Designing a minibinder against the spore protein Tlp

The target is Tlp, a small, acid-soluble spore protein from Bacillaceae.

Target sequence: MNHRPDDRRDNAQKLQSMVQNTLENIDKAEESMAYTDSEEQLESIRQKNERRKDSIESFRQEIKDESQS

Starting binder sequence: SLFDEQYKAVDDFNKAAEEFKKSPSIPLAGRARAAMRRVARLDLMDYVSPPELEKELTEARELFKKIMRERDRLKAEAAAQ

Predicted complex (target, then binder):
Amino acid sequence: MNHRPDDRRDNAQKLQSMVQNTLENIDKAEESMAYTDSEEQLESIRQKNERRKDSIESFRQEIKDESQS
Amino acid sequence: SLFDEQYKAVDDFNKAAEEFKKSPSIPLAGRARAAMRRVARLDLMDYVSPPELEKELTEARELFKKIMRERDRLKAEAAAQ
């Protein structure tokens, strides 16, 4: 069990790491909004975080698709 | 620079999206998803982007959502036959 290579597990682990990294970046961006005075930059951060939330949904669906084939 | 990499990743996604548009298929939707994965990875690291890049990233994500809806429709049609 500890010594089995499996490319499908490696792909799922990479996608799970991307989910975790994306969640951390959402949190960091939300923190940074307190230090941002420009409304243009605040809107940019909001739009980027919406894309990050969509990406998490997509990564989770990709993990699900990988487990069903 | 990081922005140069983001522009390239968006361009690669747009090319994959055009291929899907010409001939919609589950494999080509998968290629578009792989390209969007790189766009998303690069988007993680940058809190402030030039306005034109922000527009391109938002448009690419919306186009990607449409592609994935069409892929899901194609999968459902195949399963019903």

Every structure and every effect on binding described here is computed, not measured.

The first variant is Asp43Asn/Leu44Val. On the binder's second helix, Asp43 forms salt bridges with target Lys48 and Arg51. Leu44, in the following loop, rests against target Thr22 and makes backbone hydrogen bonds to Asn25 and Arg52. Together the mutations are predicted to be highly damaging, so the starting design remains the incumbent, the best so far. No reliable bound structure emerges. Losing the negative charge is a plausible cause, though the branched valine could also strain the loop.

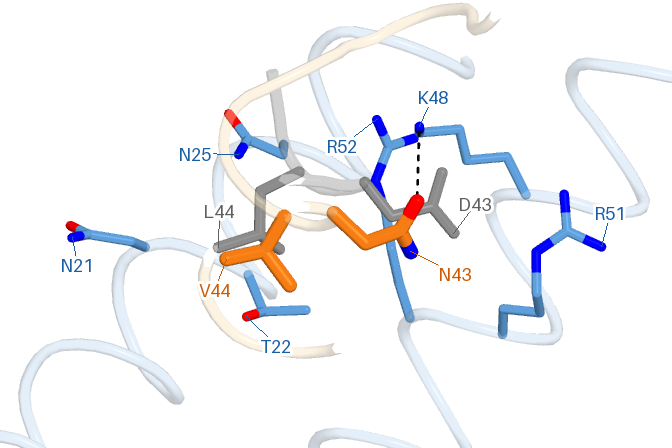
Asp43Asn/Leu44Val, with old side chains in gray, new ones in orange, and target residues including Thr22, Asn25, Lys48 and Arg51 in blue. In every panel, a dashed line is a polar contact in that particular model; a bond that most other predictions lack is treated as absent in the text.

Arg71Ile replaces a residue on the binder's third helix that pairs with target Asp65. This variant is expected to be a much weaker binder. Its placement on the target is uncertain, but a short, nonpolar isoleucine cannot form that salt bridge, which may explain the loss.

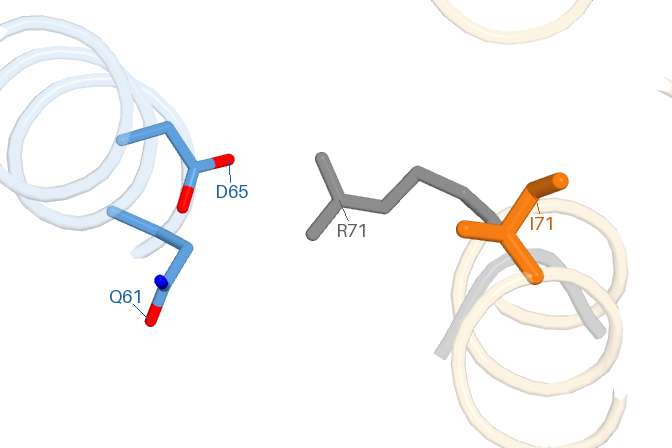
Arg71Ile overlaid on the incumbent's pose, near target Gln61 and Asp65.

Asp43Met changes only the binder aspartate that pairs with target Lys48 and Arg51. It is expected to hurt badly, and gives no dependable model of the complex. With Leu44 untouched this time, the result suggests that a negative charge facing these basic residues matters in its own right.

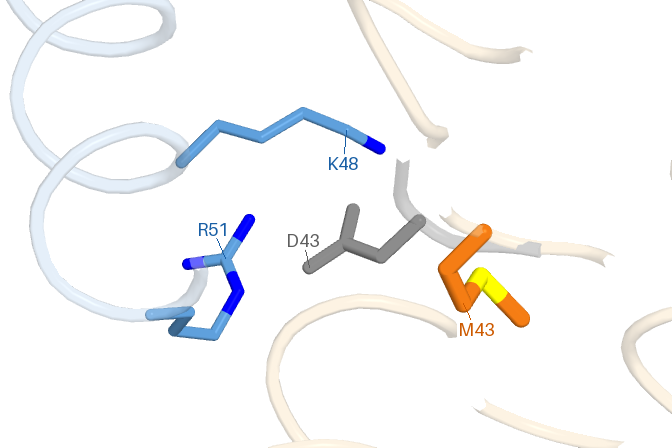
Asp43Met beside target Lys48 and Arg51.

In the binder's third helix, Arg61Met replaces an arginine that lies against target Asp54 and Ser55 and hydrogen bonds to the serine. The mutation is predicted to be strongly beneficial, and the variant becomes the incumbent. Met61 keeps contact with target Asp54, while binder Phe64 now settles against target Ser58. A slender, uncharged chain may let the helix seat better while removing a positive charge near target Arg51.

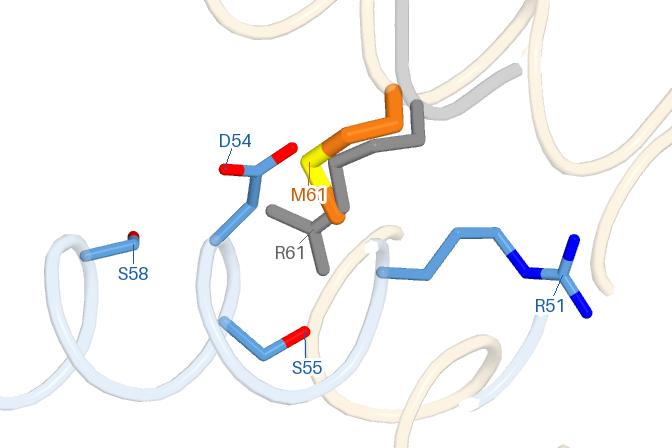
Arg61Met among target Arg51, Asp54, Ser55 and Ser58.

Val48Tyr/Pro51Asp alters the binder's loop and third helix, where Val48 grazes target Ser44 and Pro51 grazes target Glu40. The pair is predicted to be very harmful, leaving no convincing bound arrangement. Such faint contacts do not explain the loss. Tyrosine's bulk or the removal of a rigid proline might disturb the local backbone.

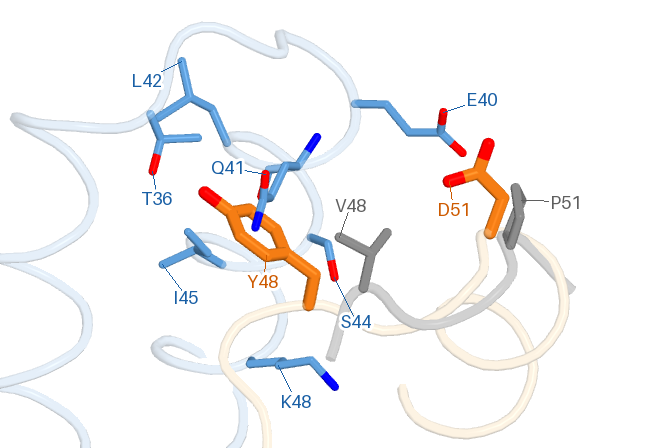
Val48Tyr/Pro51Asp overlaid on the incumbent's pose, near target Glu40, Gln41, Ser44 and Lys48.

Met61Leu exchanges the binder methionine resting on target Asp54 for another nonpolar residue. A far weaker binder is expected, and the complex cannot be modelled with confidence. Being nonpolar is apparently not enough here: branched leucine may fail to fit where flexible methionine does.

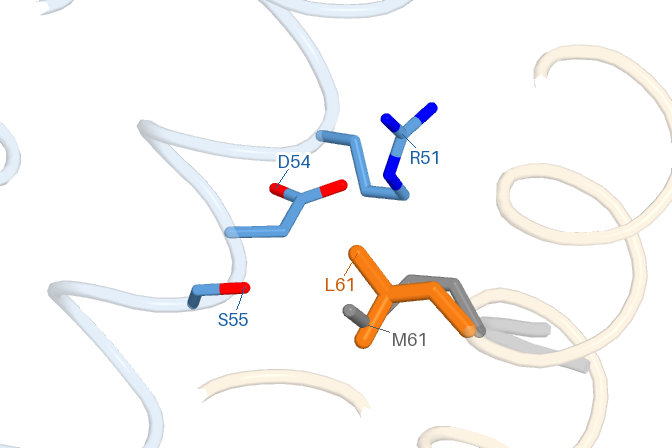
Met61Leu beside target Arg51, Asp54 and Ser55.

Leu57Gly removes a side chain on the binder's third helix that leans on target Arg51. The change is predicted to be neutral and is not kept. Glycine hardly reaches that arginine, while binder Glu54 gains a backbone hydrogen bond to it and loses its bond to target Ser44. These shifts may offset one another, or the leucine may simply contribute little.

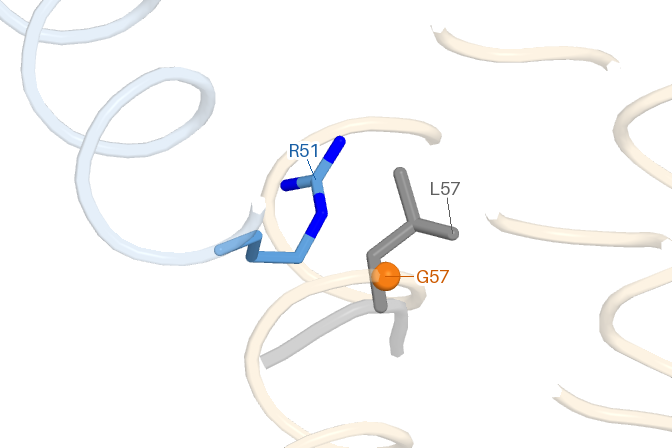
Leu57Gly next to target Arg51.

Arg33Thr/Arg37Trp replaces two arginines on the binder's second helix. Arg33 forms salt bridges with target Glu62 and Asp65, and Arg37 pairs with the same Glu62 while lying across target Leu15, Met18 and Phe59. This combination is expected to hurt severely. No trustworthy pose results, probably because neither replacement complements the acidic patch, although tryptophan's size could also contribute.

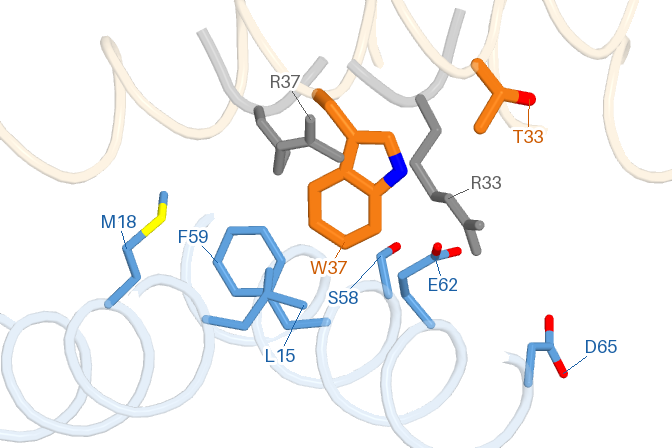
Arg33Thr/Arg37Trp with target Leu15, Met18, Phe59, Glu62 and Asp65.

In the binder's loop, Ser49Phe replaces a serine that hydrogen bonds to target Lys48. The variant is expected to be a weaker binder. The ring lies against the lysine instead, and binder Glu54 loses its hydrogen bond to target Ser44. Nonpolar contact seems a poor trade for these polar links.

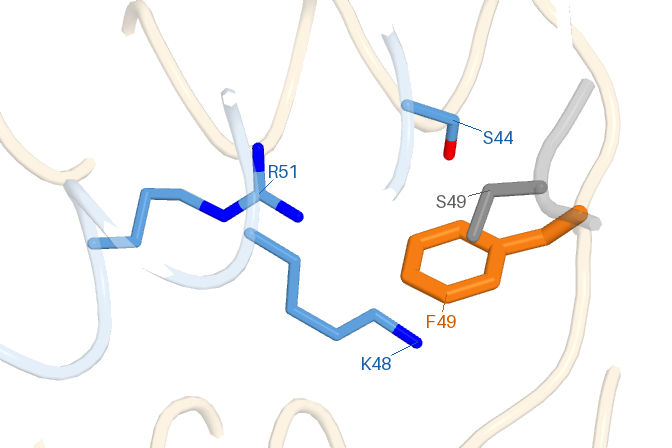
Ser49Phe near target Ser44, Lys48 and Arg51.

Lys65Tyr swaps a lysine on the binder's third helix that touches target Asp54 and forms a salt bridge with it. The swap is predicted to be strongly deleterious. The binding geometry is unresolved, but a likely cause is that tyrosine offers the aspartate no opposite charge.

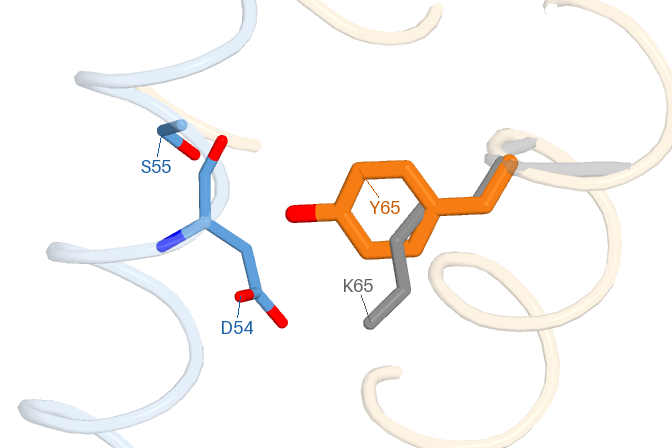
Lys65Tyr overlaid on the incumbent's pose, beside target Asp54 and Ser55.

Arg33Val/Lys65Thr changes binder Arg33, the partner of target Glu62 and Asp65, along with binder Lys65, the partner of target Asp54. It is predicted to be very damaging, with no credible complex to inspect. The two effects cannot be separated, but the result fits a need for positive charges along this acidic stretch.

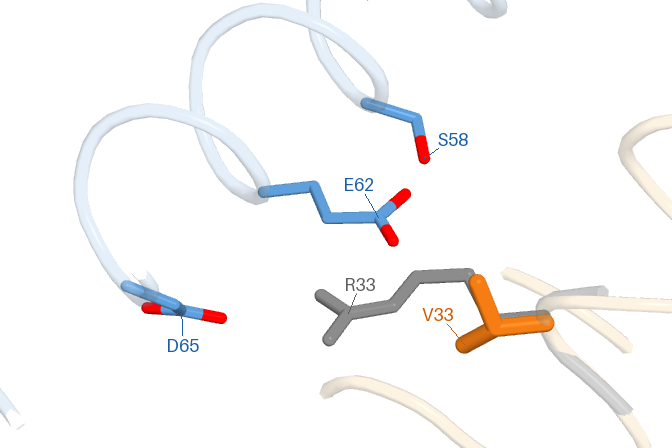
Arg33Val overlaid on the incumbent's pose, near target Ser58, Glu62 and Asp65.

Glu54Asp shortens an acidic side chain on the binder's third helix, one that hydrogen bonds to target Ser44 and pairs with Lys48 and Arg51. This is expected to help, and it joins Met61 in the new incumbent. Binder Asp54 keeps the Ser44 bond and Arg51 salt bridge, nestles against target Ser44 and Gln47, and adds a backbone hydrogen bond to Arg51. Binder Ser49 also gains a backbone bond to target Ser44. A snugger fit may outweigh losing both the Lys48 salt bridge and binder Arg37's contact with target Phe59.

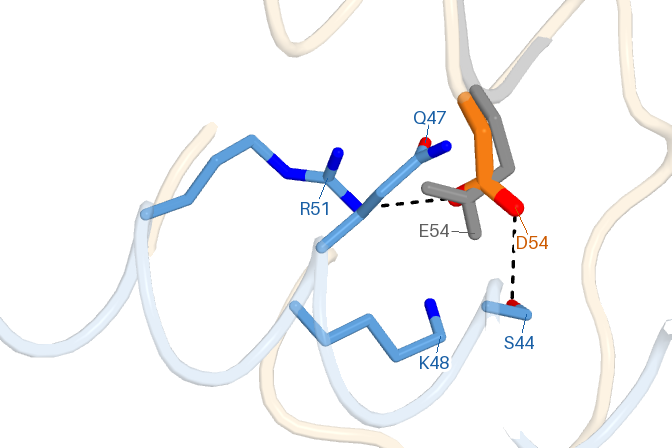
Binder Glu54Asp among target Ser44, Gln47, Lys48 and Arg51.

Tyr47Leu replaces a binder loop residue that only brushes target Ser44 and Lys48. It is predicted to be tolerated, with no real gain, so the incumbent keeps its tyrosine. Leucine finds a contact with target Ala29, and the aromatic ring appears dispensable.

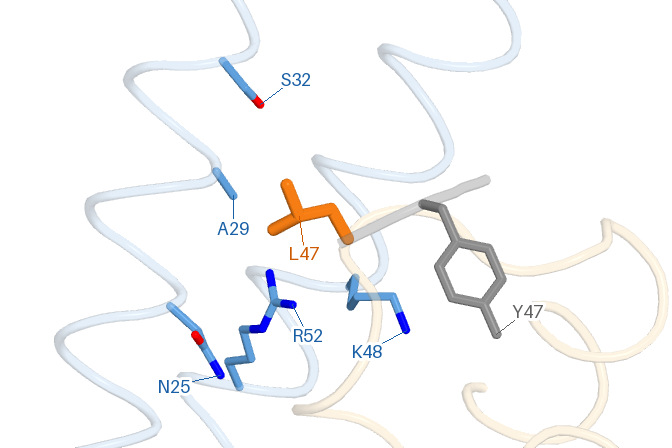
Tyr47Leu near target Ala29, Ser32 and Lys48.

On the binder's second helix, Ala40Asn enlarges a residue in light contact with target Ser55 and Phe59. The mutation is predicted to be harmful. Asparagine does touch and hydrogen bond to Ser55, but that may not repay the cost of fitting a larger, polar group into a tight space.

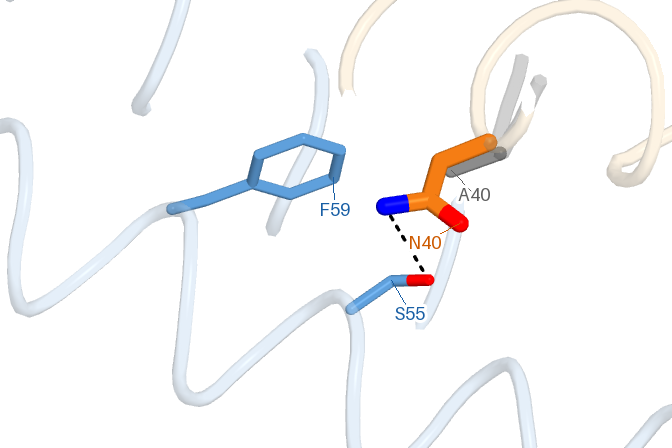
Ala40Asn facing target Ser55 and Phe59.

Ala40Tyr puts an aromatic ring in place of the same alanine, beside target Ser55 and Phe59. This variant is expected to be a much weaker binder than the incumbent. Tyrosine spreads over target Ser55, Ser58 and Phe59, and binder Met61 reaches target Arg51. However, binder Phe64 leaves target Ser58, and binder Ser49 loses its hydrogen bond to target Lys48. The ring probably gains its contacts by displacing more useful ones.

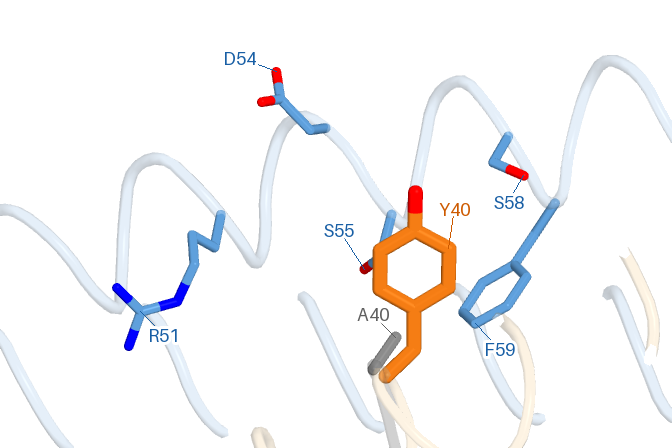
Ala40Tyr with target Arg51, Ser55, Ser58 and Phe59.

Leu44Asn/Met45Ser makes two binder loop residues polar. Leu44 sits against target Thr22 with backbone hydrogen bonds to Asn25 and Arg52, and Met45 has a backbone bond to that same arginine. The pair is predicted to be advantageous and is carried forward. Asn44 hydrogen bonds to target Asn21, Asn25 and Arg52, while Ser45 makes backbone bonds to target Lys48 and Arg52. Binder Tyr47 gains a backbone bond to that lysine, binder Asp43 loses its salt bridge to it, and binder Ser49 loses its bonds to both the lysine and target Ser44. A polar loop plausibly suits this polar surface, though neither mutation can be credited alone.

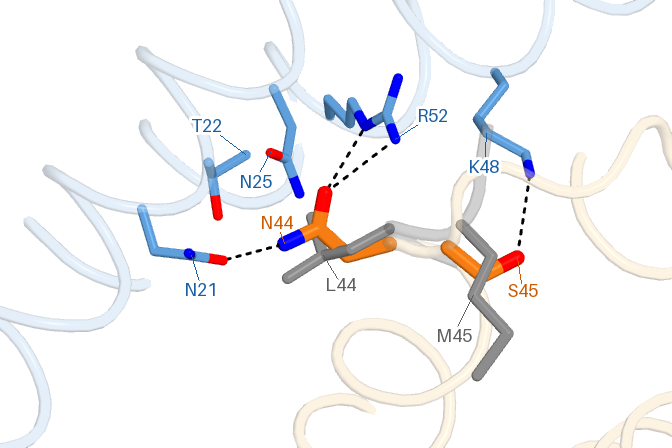
Leu44Asn/Met45Ser among target Asn21, Thr22, Asn25, Lys48 and Arg52.

The best design overall carries Leu44Asn/Met45Ser/Glu54Asp/Arg61Met and is expected to be a far stronger binder than the starting design.

Final binder sequence: SLFDEQYKAVDDFNKAAEEFKKSPSIPLAGRARAAMRRVARLDNSDYVSPPELDKELTEAMELFKKIMRERDRLKAEAAAQ

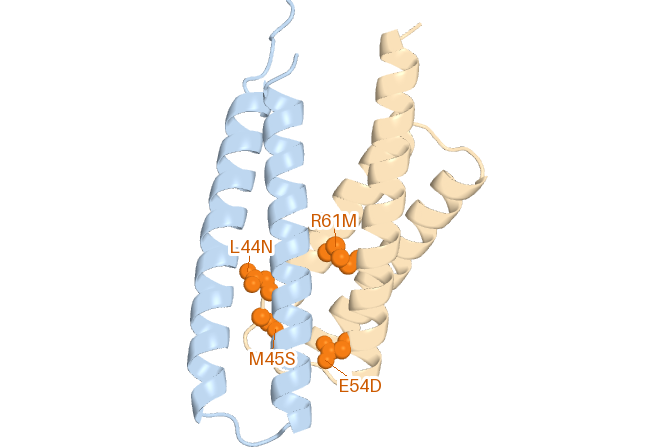
The whole final complex, with the target in pale blue, the binder in pale orange and the side chains that differ from the start as orange spheres.

Against Tlp, the predictions favor a binder that complements the target's charges. Positive side chains at binder positions 33, 37, 65 and 71 meet target Asp54, Glu62 and Asp65, with single mutations supporting 65 and 71 and only paired ones supporting 33 and 37. Aspartates are favored at binder positions 43 and 54, facing target Arg51.

Between these charged regions, the predictions favor flexible methionine over arginine or leucine at binder position 61, and small alanine at 40. In the binder's loop, they favor asparagine and serine together at 44 and 45, and serine over phenylalanine at 49. Binder positions 47 and 57 look more forgiving. The changes to avoid, by these predictions, are neutralizing the charged anchors, replacing binder Val48 and Pro51 together with tyrosine and aspartate, and adding bulk at 40 or 49, even when the larger side chain makes new contacts of its own.